Nanobody mutations against a bacterial DUF2442 domain-containing protein

A glutamate on one strand of the target, a bacterial DUF2442 domain-containing protein, meets every complementarity-determining region (CDR) of the starting nanobody. Nearby lie accessible backbone and a hydrophobic patch.

Target: MIKIIQAETIGQHQLRLVFSDGTQGTYDFGKIIARNTVLTQALNDPVFFNAHFIELGALCWKNGLEFSPTALHRELQDMGKLTETQKAA

Starting nanobody: QWQLVESGGGLVQAGGSLRLSCTASGFTFSDYNMGWYRQTAGNEREWVAFIFRSGRTFYADSVKGRFTISRDNAKNTVYLQMNSLKPEDTAVYYCAAYDPSSLDVILYWGQGTPVTVSS

Predicted structure:
């Protein structure tokens, strides 16, 4: 089962996600935020956006927002945006 | 067909307590993140508290230390214990359910339960 093992803010509404299968990619939350829901409006505050965390291998924020790791992985894969995580020395 | 039904609202004096309940049906309750929002007239709904399917809880700063969210998965029920109530807590309180399994970011809402805190 695919899990997110690391998430790092790298830009406005952009996170670099590292997955348990050895892949990584940058996910842009711009489309999700444009839906302008009560949950996603909080992501427009950069302090709140940066306060993401990983719970049970899923990407979360404290207001209840949670994204499936397999859904994020699949979308990055379908866009051709997954790469292999570079091997450490 | 799924439903969220809130109860426990009412009129209470400042400093008092209320316990809100929200009972869910028609979905696998233990798979959902559950929470409470509130709304005053002319304003957007504001986040109050959330409990994740893992059991981890978070609170808005305005209620931290006074409100406690909990869930009973056997009863398909989420609770909000509201202590030390203030007049600014006056609002309609809405139960919310979030399915984390997709990227659609859909919140499901109850009908709301009004809470009035008199001074």

All structures and outcomes here come from a model that predicts and rates the interface, not from measurement. Numbering is sequential along each chain. Mutations are always in the binder, and each variant is made from and compared with the baseline, the best design so far.

What follows from Asn33Ser/Tyr98Leu/Leu103Arg? Asn33 hydrogen-bonds to target Gly64 and Glu66, Tyr98 touches target Leu39, Leu65 and Glu66, and Leu103 rests against target Phe67, Ala71, Leu72 and Glu75.

Prediction: Affinity is lower. Ser33 and Arg103 only graze the target, and Leu98 shifts to target Gly64. Lost hydrogen bonds and hydrophobic packing may both contribute.

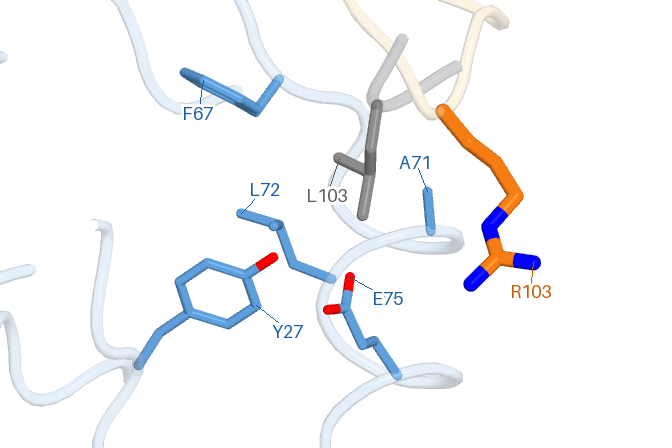
Leu103Arg near target Phe67 and Leu72, with the old side chain gray, the new orange and target residues blue. Throughout, dashed lines are the polar contacts of just the one model drawn; the text goes by what most predictions agree on, which may be fewer bonds.

Phe50 lies against target Asn63 and Gly64, Phe58 against target Phe53 and Lys62, and Leu103 beside target Phe67. How does Phe50Gln/Phe58Glu/Leu103Trp fare?

Prediction: Computed affinity is far lower, and no reliable pose emerges. Replacing two aromatic rings with polar groups may be costly, but no mutation can be singled out.

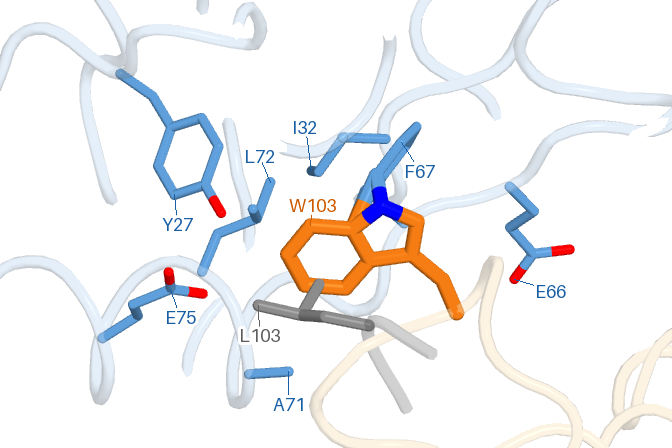
Leu103Trp near target Phe67, Leu72 and Glu75.

What does Phe50Tyr/Phe52Tyr do, given that Phe50 touches target Asn63 and Gly64, while Phe52 covers target Phe53, Cys60, Lys62 and Gly64?

Prediction: The added hydroxyls give lower modelled affinity. The pose is too uncertain to show why.

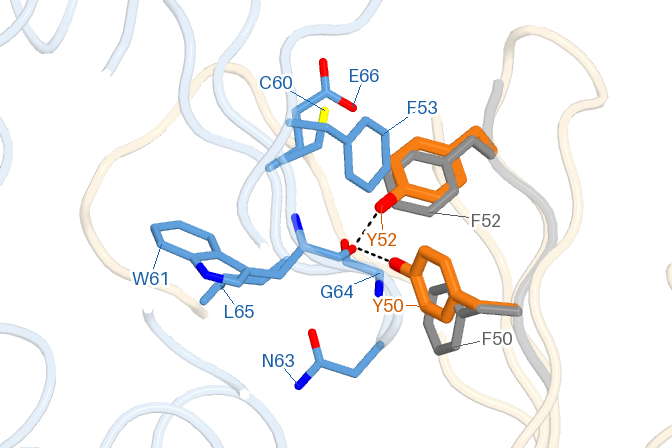
Phe50Tyr/Phe52Tyr near target Phe53, Cys60 and Gly64.

Asn33Trp/Phe52Tyr/Leu103Gln alters contacts with target Glu66, Phe53 and Phe67, respectively. What is the result?

Prediction: This variant has much lower predicted affinity and cannot be placed confidently. Crowding at 33 and added polarity at 52 and 103 are possible causes.

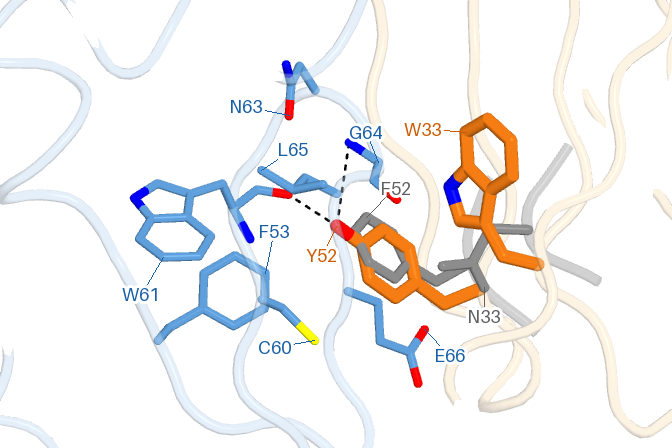
Asn33Trp/Phe52Tyr near target Phe53, Gly64 and Glu66.

What about Phe50Tyr alone, at the CDR2 position facing target Asn63 and Gly64?

Prediction: Affinity comes out lower. Tyr50 touches the same residues, so the contacts leave the loss unexplained, though space may be tight.

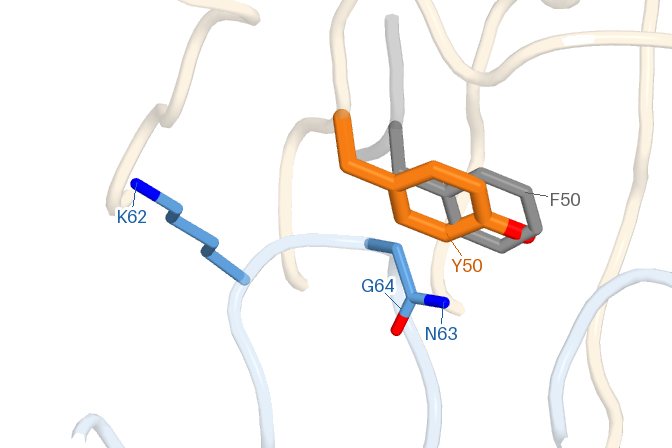
Phe50Tyr beside target Lys62, Asn63 and Gly64.

How does Phe52Asp, replacing the CDR2 ring against target Phe53 and Cys60, affect the design?

Prediction: Expected affinity is far lower, with no dependable pose. A short, charged side chain probably cannot replace the ring on this hydrophobic surface.

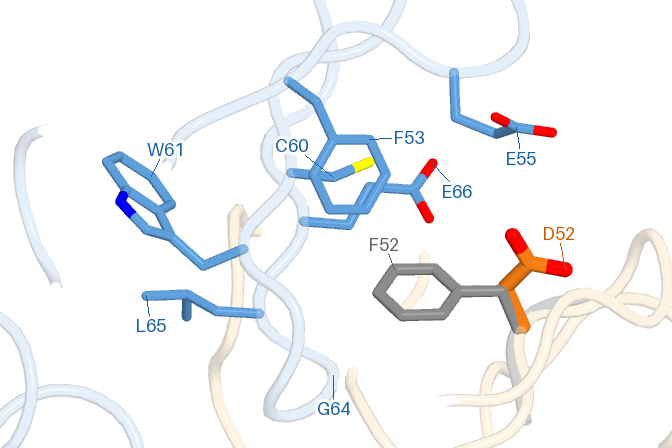
Phe52Asp, laid onto the baseline pose, near target Phe53, Glu55 and Cys60.

Arg53 in CDR2 forms a salt bridge with target Glu66. What happens with Arg53Asn?

Prediction: Much lower affinity is computed, and the pose is uncertain. Asparagine is shorter and neutral, so losing the charge pair is the likely cause.

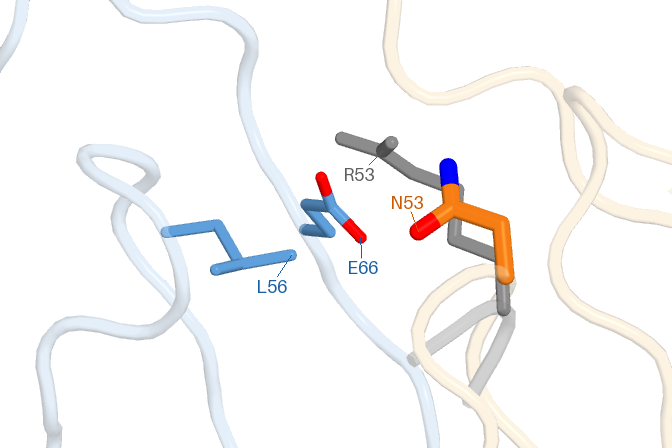
Arg53Asn near target Leu56 and Glu66.

In CDR1, Asn33 hydrogen-bonds to target Glu66 and the Gly64 backbone. What does Asn33Ser do by itself?

Prediction: It lowers modelled affinity. Ser33 keeps the bond to Glu66 but loses the one to Gly64, perhaps because serine is too short to bridge them.

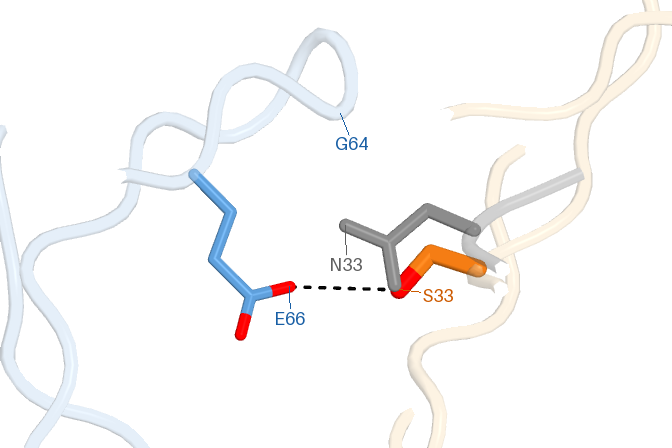
Asn33Ser beside target Gly64 and Glu66.

In CDR3, Tyr98 bonds to the target's Glu66 backbone, Leu103 touches target Phe67 and Leu72, and Val105 meets target Leu39, Thr40 and Phe67. How does Tyr98Phe/Leu103Ile/Val105Ala compare?

Prediction: Affinity is about the same, and the baseline stays. Phe98 retains the packing without the hydrogen bond, Ile103 touches target Ile32, Phe67 and Leu72, and Ala105 makes only faint contact. This region seems to tolerate some hydrophobic exchanges.

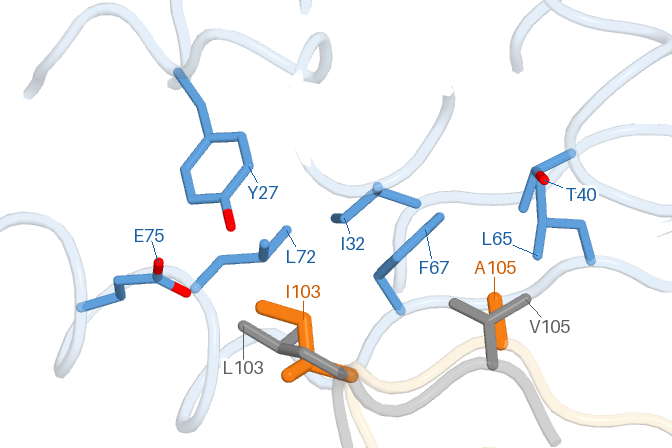
Leu103Ile/Val105Ala near target Ile32, Thr40 and Phe67.

Phe50Thr removes the ring lying against target Asn63 and Gly64. What is the effect?

Prediction: Affinity is higher, and this variant becomes the baseline. Thr50 keeps those contacts and hydrogen-bonds to the backbone of target Lys62 and Asn63. A hydroxyl on a short side chain appears to suit this loop, whereas tyrosine may hold its hydroxyl too far out.

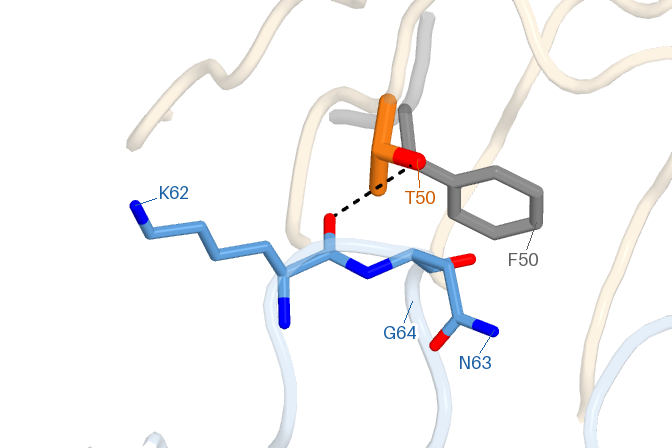
Phe50Thr beside target Lys62, Asn63 and Gly64.

Where does Tyr98Ile/Val105Ala lead? Both original residues touch target Leu39 and Leu65, and Tyr98 also bonds to the target's Glu66 backbone.

Prediction: The pair gives higher computed affinity and is carried forward with Thr50. Ile98 sits against target Leu39 and Gly64, Ala105 only brushes the surface, and binder Asp104 gains a salt bridge to target Arg35. Smaller side chains may let CDR3 settle better, though neither mutation is tested alone.

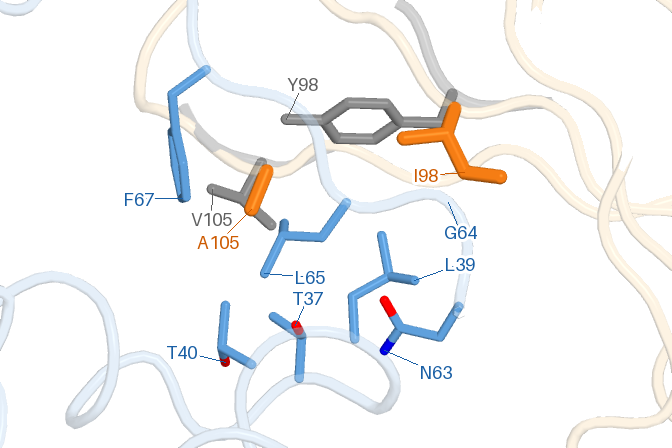
Tyr98Ile/Val105Ala near target Leu39, Gly64 and Leu65.

Pro100 contacts target Glu66, and Leu107 contacts target Leu39. What does Pro100Lys/Leu107Trp bring?

Prediction: Affinity is lower than the baseline's. Trp107 still reaches Leu39, but Lys100 scarcely meets target Glu66 and Ser68. Losing proline's packing and rigidity may matter, as may tryptophan's bulk.

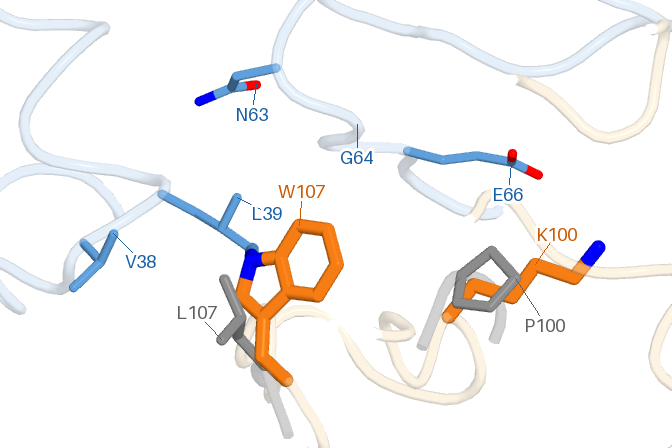
Pro100Lys/Leu107Trp near target Val38, Leu39 and Glu66.

Phe52 and Phe58 both lean on target Phe53 and Lys62. How does Phe52Tyr/Phe58Ser fare?

Prediction: Modelled affinity ends up lower. Tyr52 bonds to the backbone of target Trp61 and Lys62, while Ser58 bonds to that of Lys62 but loses Phe53. The new hydrogen bonds apparently do not repay the lost aromatic packing.

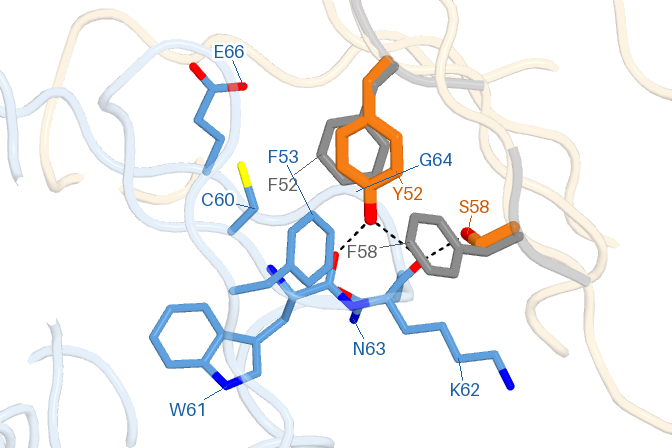
Phe52Tyr/Phe58Ser near target Phe53, Trp61 and Lys62.

Thr50 bonds to target Lys62 and Asn63, Ile98 touches target Leu39 and Gly64, and Ile106 has no consistent partner. What comes of Thr50Phe/Ile98Asp/Ile106Val?

Prediction: Far lower affinity is expected. Phe50 gives up the backbone bonds, Asp98 bonds to the target's Glu66 backbone but leaves Leu39, and Val106 hardly makes contact. Binder Asn33 also loses its bond to target Gly64. Undoing Phe50Thr probably hurts, as may placing an acid near Glu66.

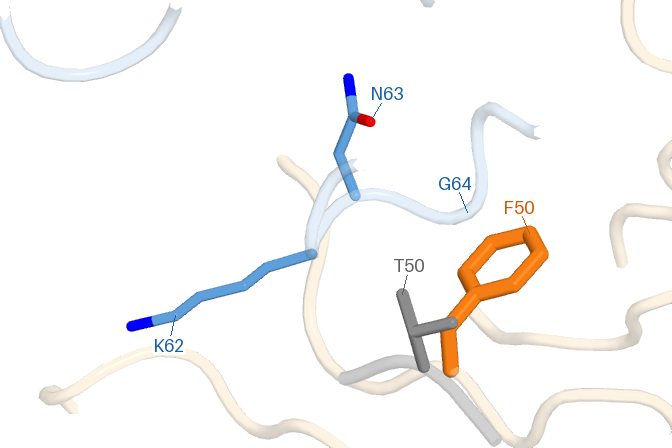
Thr50Phe beside target Lys62, Asn63 and Gly64.

Asp104 holds target Arg35 through a salt bridge and a backbone hydrogen bond. What does Asp104Glu do?

Prediction: Affinity is essentially unchanged, and the mutation is not kept. Glu104 only skims Arg35, suggesting that this pairing contributes little.

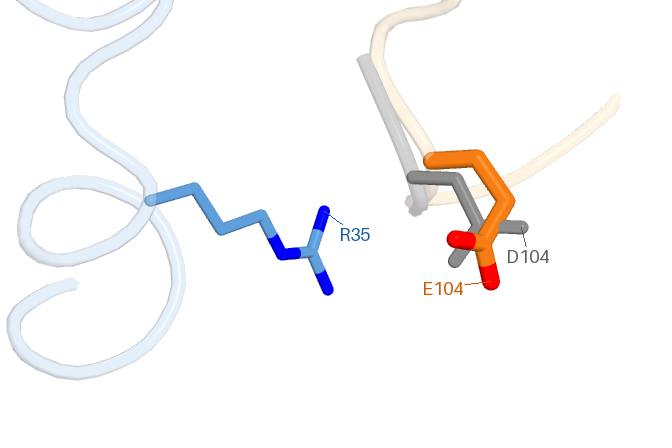
Asp104Glu beside target Arg35.

How does Thr50Ser/Ile98His/Asp104Glu compare, when the old residues face the target's Lys62–Gly64 stretch, Leu39 and Arg35, respectively?

Prediction: Higher computed affinity makes this the baseline. Ser50 bonds to the backbone of target Lys62, Asn63 and Gly64. His98 lies against target Leu39, Leu65 and Glu66 and bonds to the Gly64 and Glu66 backbone, while Glu104 rests on Arg35. The added backbone bonds plausibly explain the gain, but the shares of Ser50 and His98 cannot be separated.

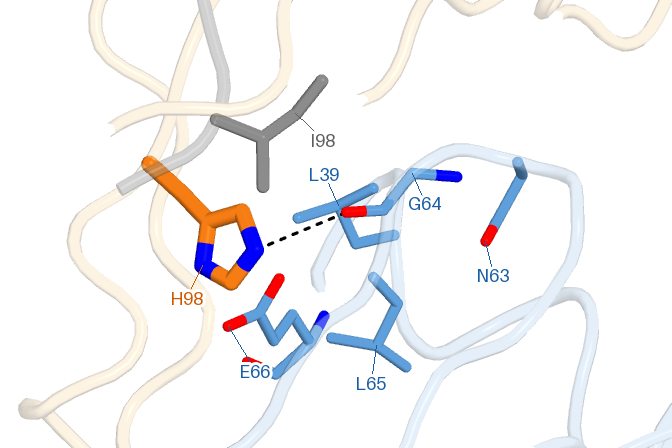
Ile98His near target Leu39, Gly64 and Glu66.

Ser50 and His98 bond to the target backbone around Gly64, and Leu103 covers target Phe67 and Leu72. What follows from Ser50Phe/His98Tyr/Leu103Ile?

Prediction: Affinity is much lower. Phe50 packs without hydrogen bonds, Tyr98 keeps the bond to target Glu66 but not Gly64, and Ile103 makes only glancing contact. Lost backbone bonds are a likely cause, perhaps compounded by looser packing at 103.

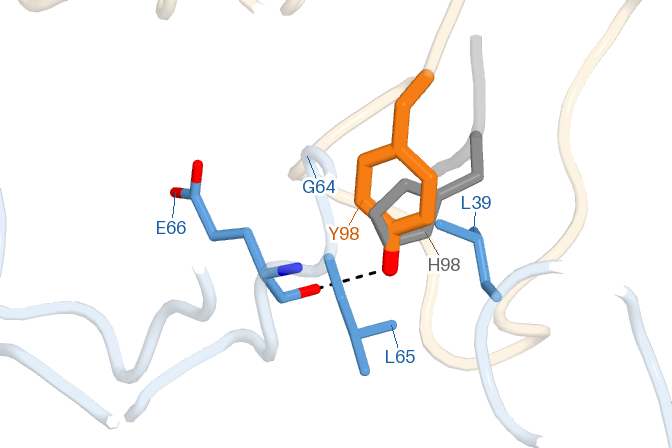
His98Tyr near target Leu39, Gly64 and Glu66.

The best design overall carries Phe50Ser/Tyr98His/Asp104Glu/Val105Ala. Its predicted affinity is far higher than the starting nanobody's, and its interface is modelled with confidence.

Final nanobody: QWQLVESGGGLVQAGGSLRLSCTASGFTFSDYNMGWYRQTAGNEREWVASIFRSGRTFYADSVKGRFTISRDNAKNTVYLQMNSLKPEDTAVYYCAAHDPSSLEAILYWGQGTPVTVSS

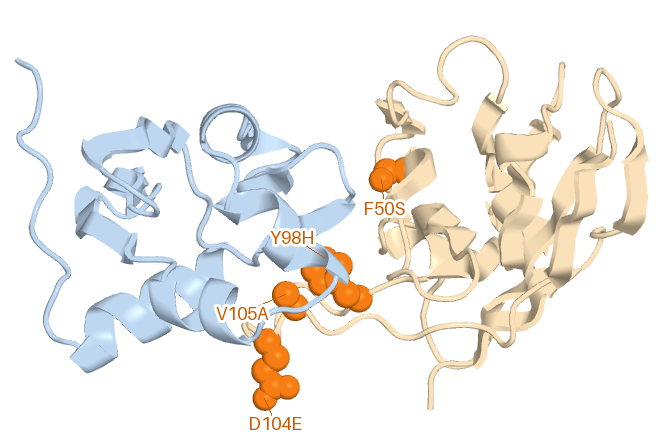
The final complex, with the target pale blue, the binder pale orange and side chains that differ from the start as orange spheres.

The predictions favor a binder that hydrogen-bonds to the target backbone from Lys62 to Glu66, using serine or threonine at 50, asparagine at 33 and, in the best combination, histidine at 98. They also favor keeping Arg53 opposite target Glu66, and Phe52 and Phe58 against target Phe53. In CDR3, the favored design retains Pro100, Leu103 and Leu107 for packing, while 104 accepts either acidic residue and 105 can be as small as alanine.

The predictions disfavor an aromatic ring at 50, aspartate at 52, serine at 33 and asparagine at 53. On the weaker evidence of combined mutations, they also argue against tyrosine at 52, polar residues at 58, an acid at 98, and polar or very bulky side chains at 103.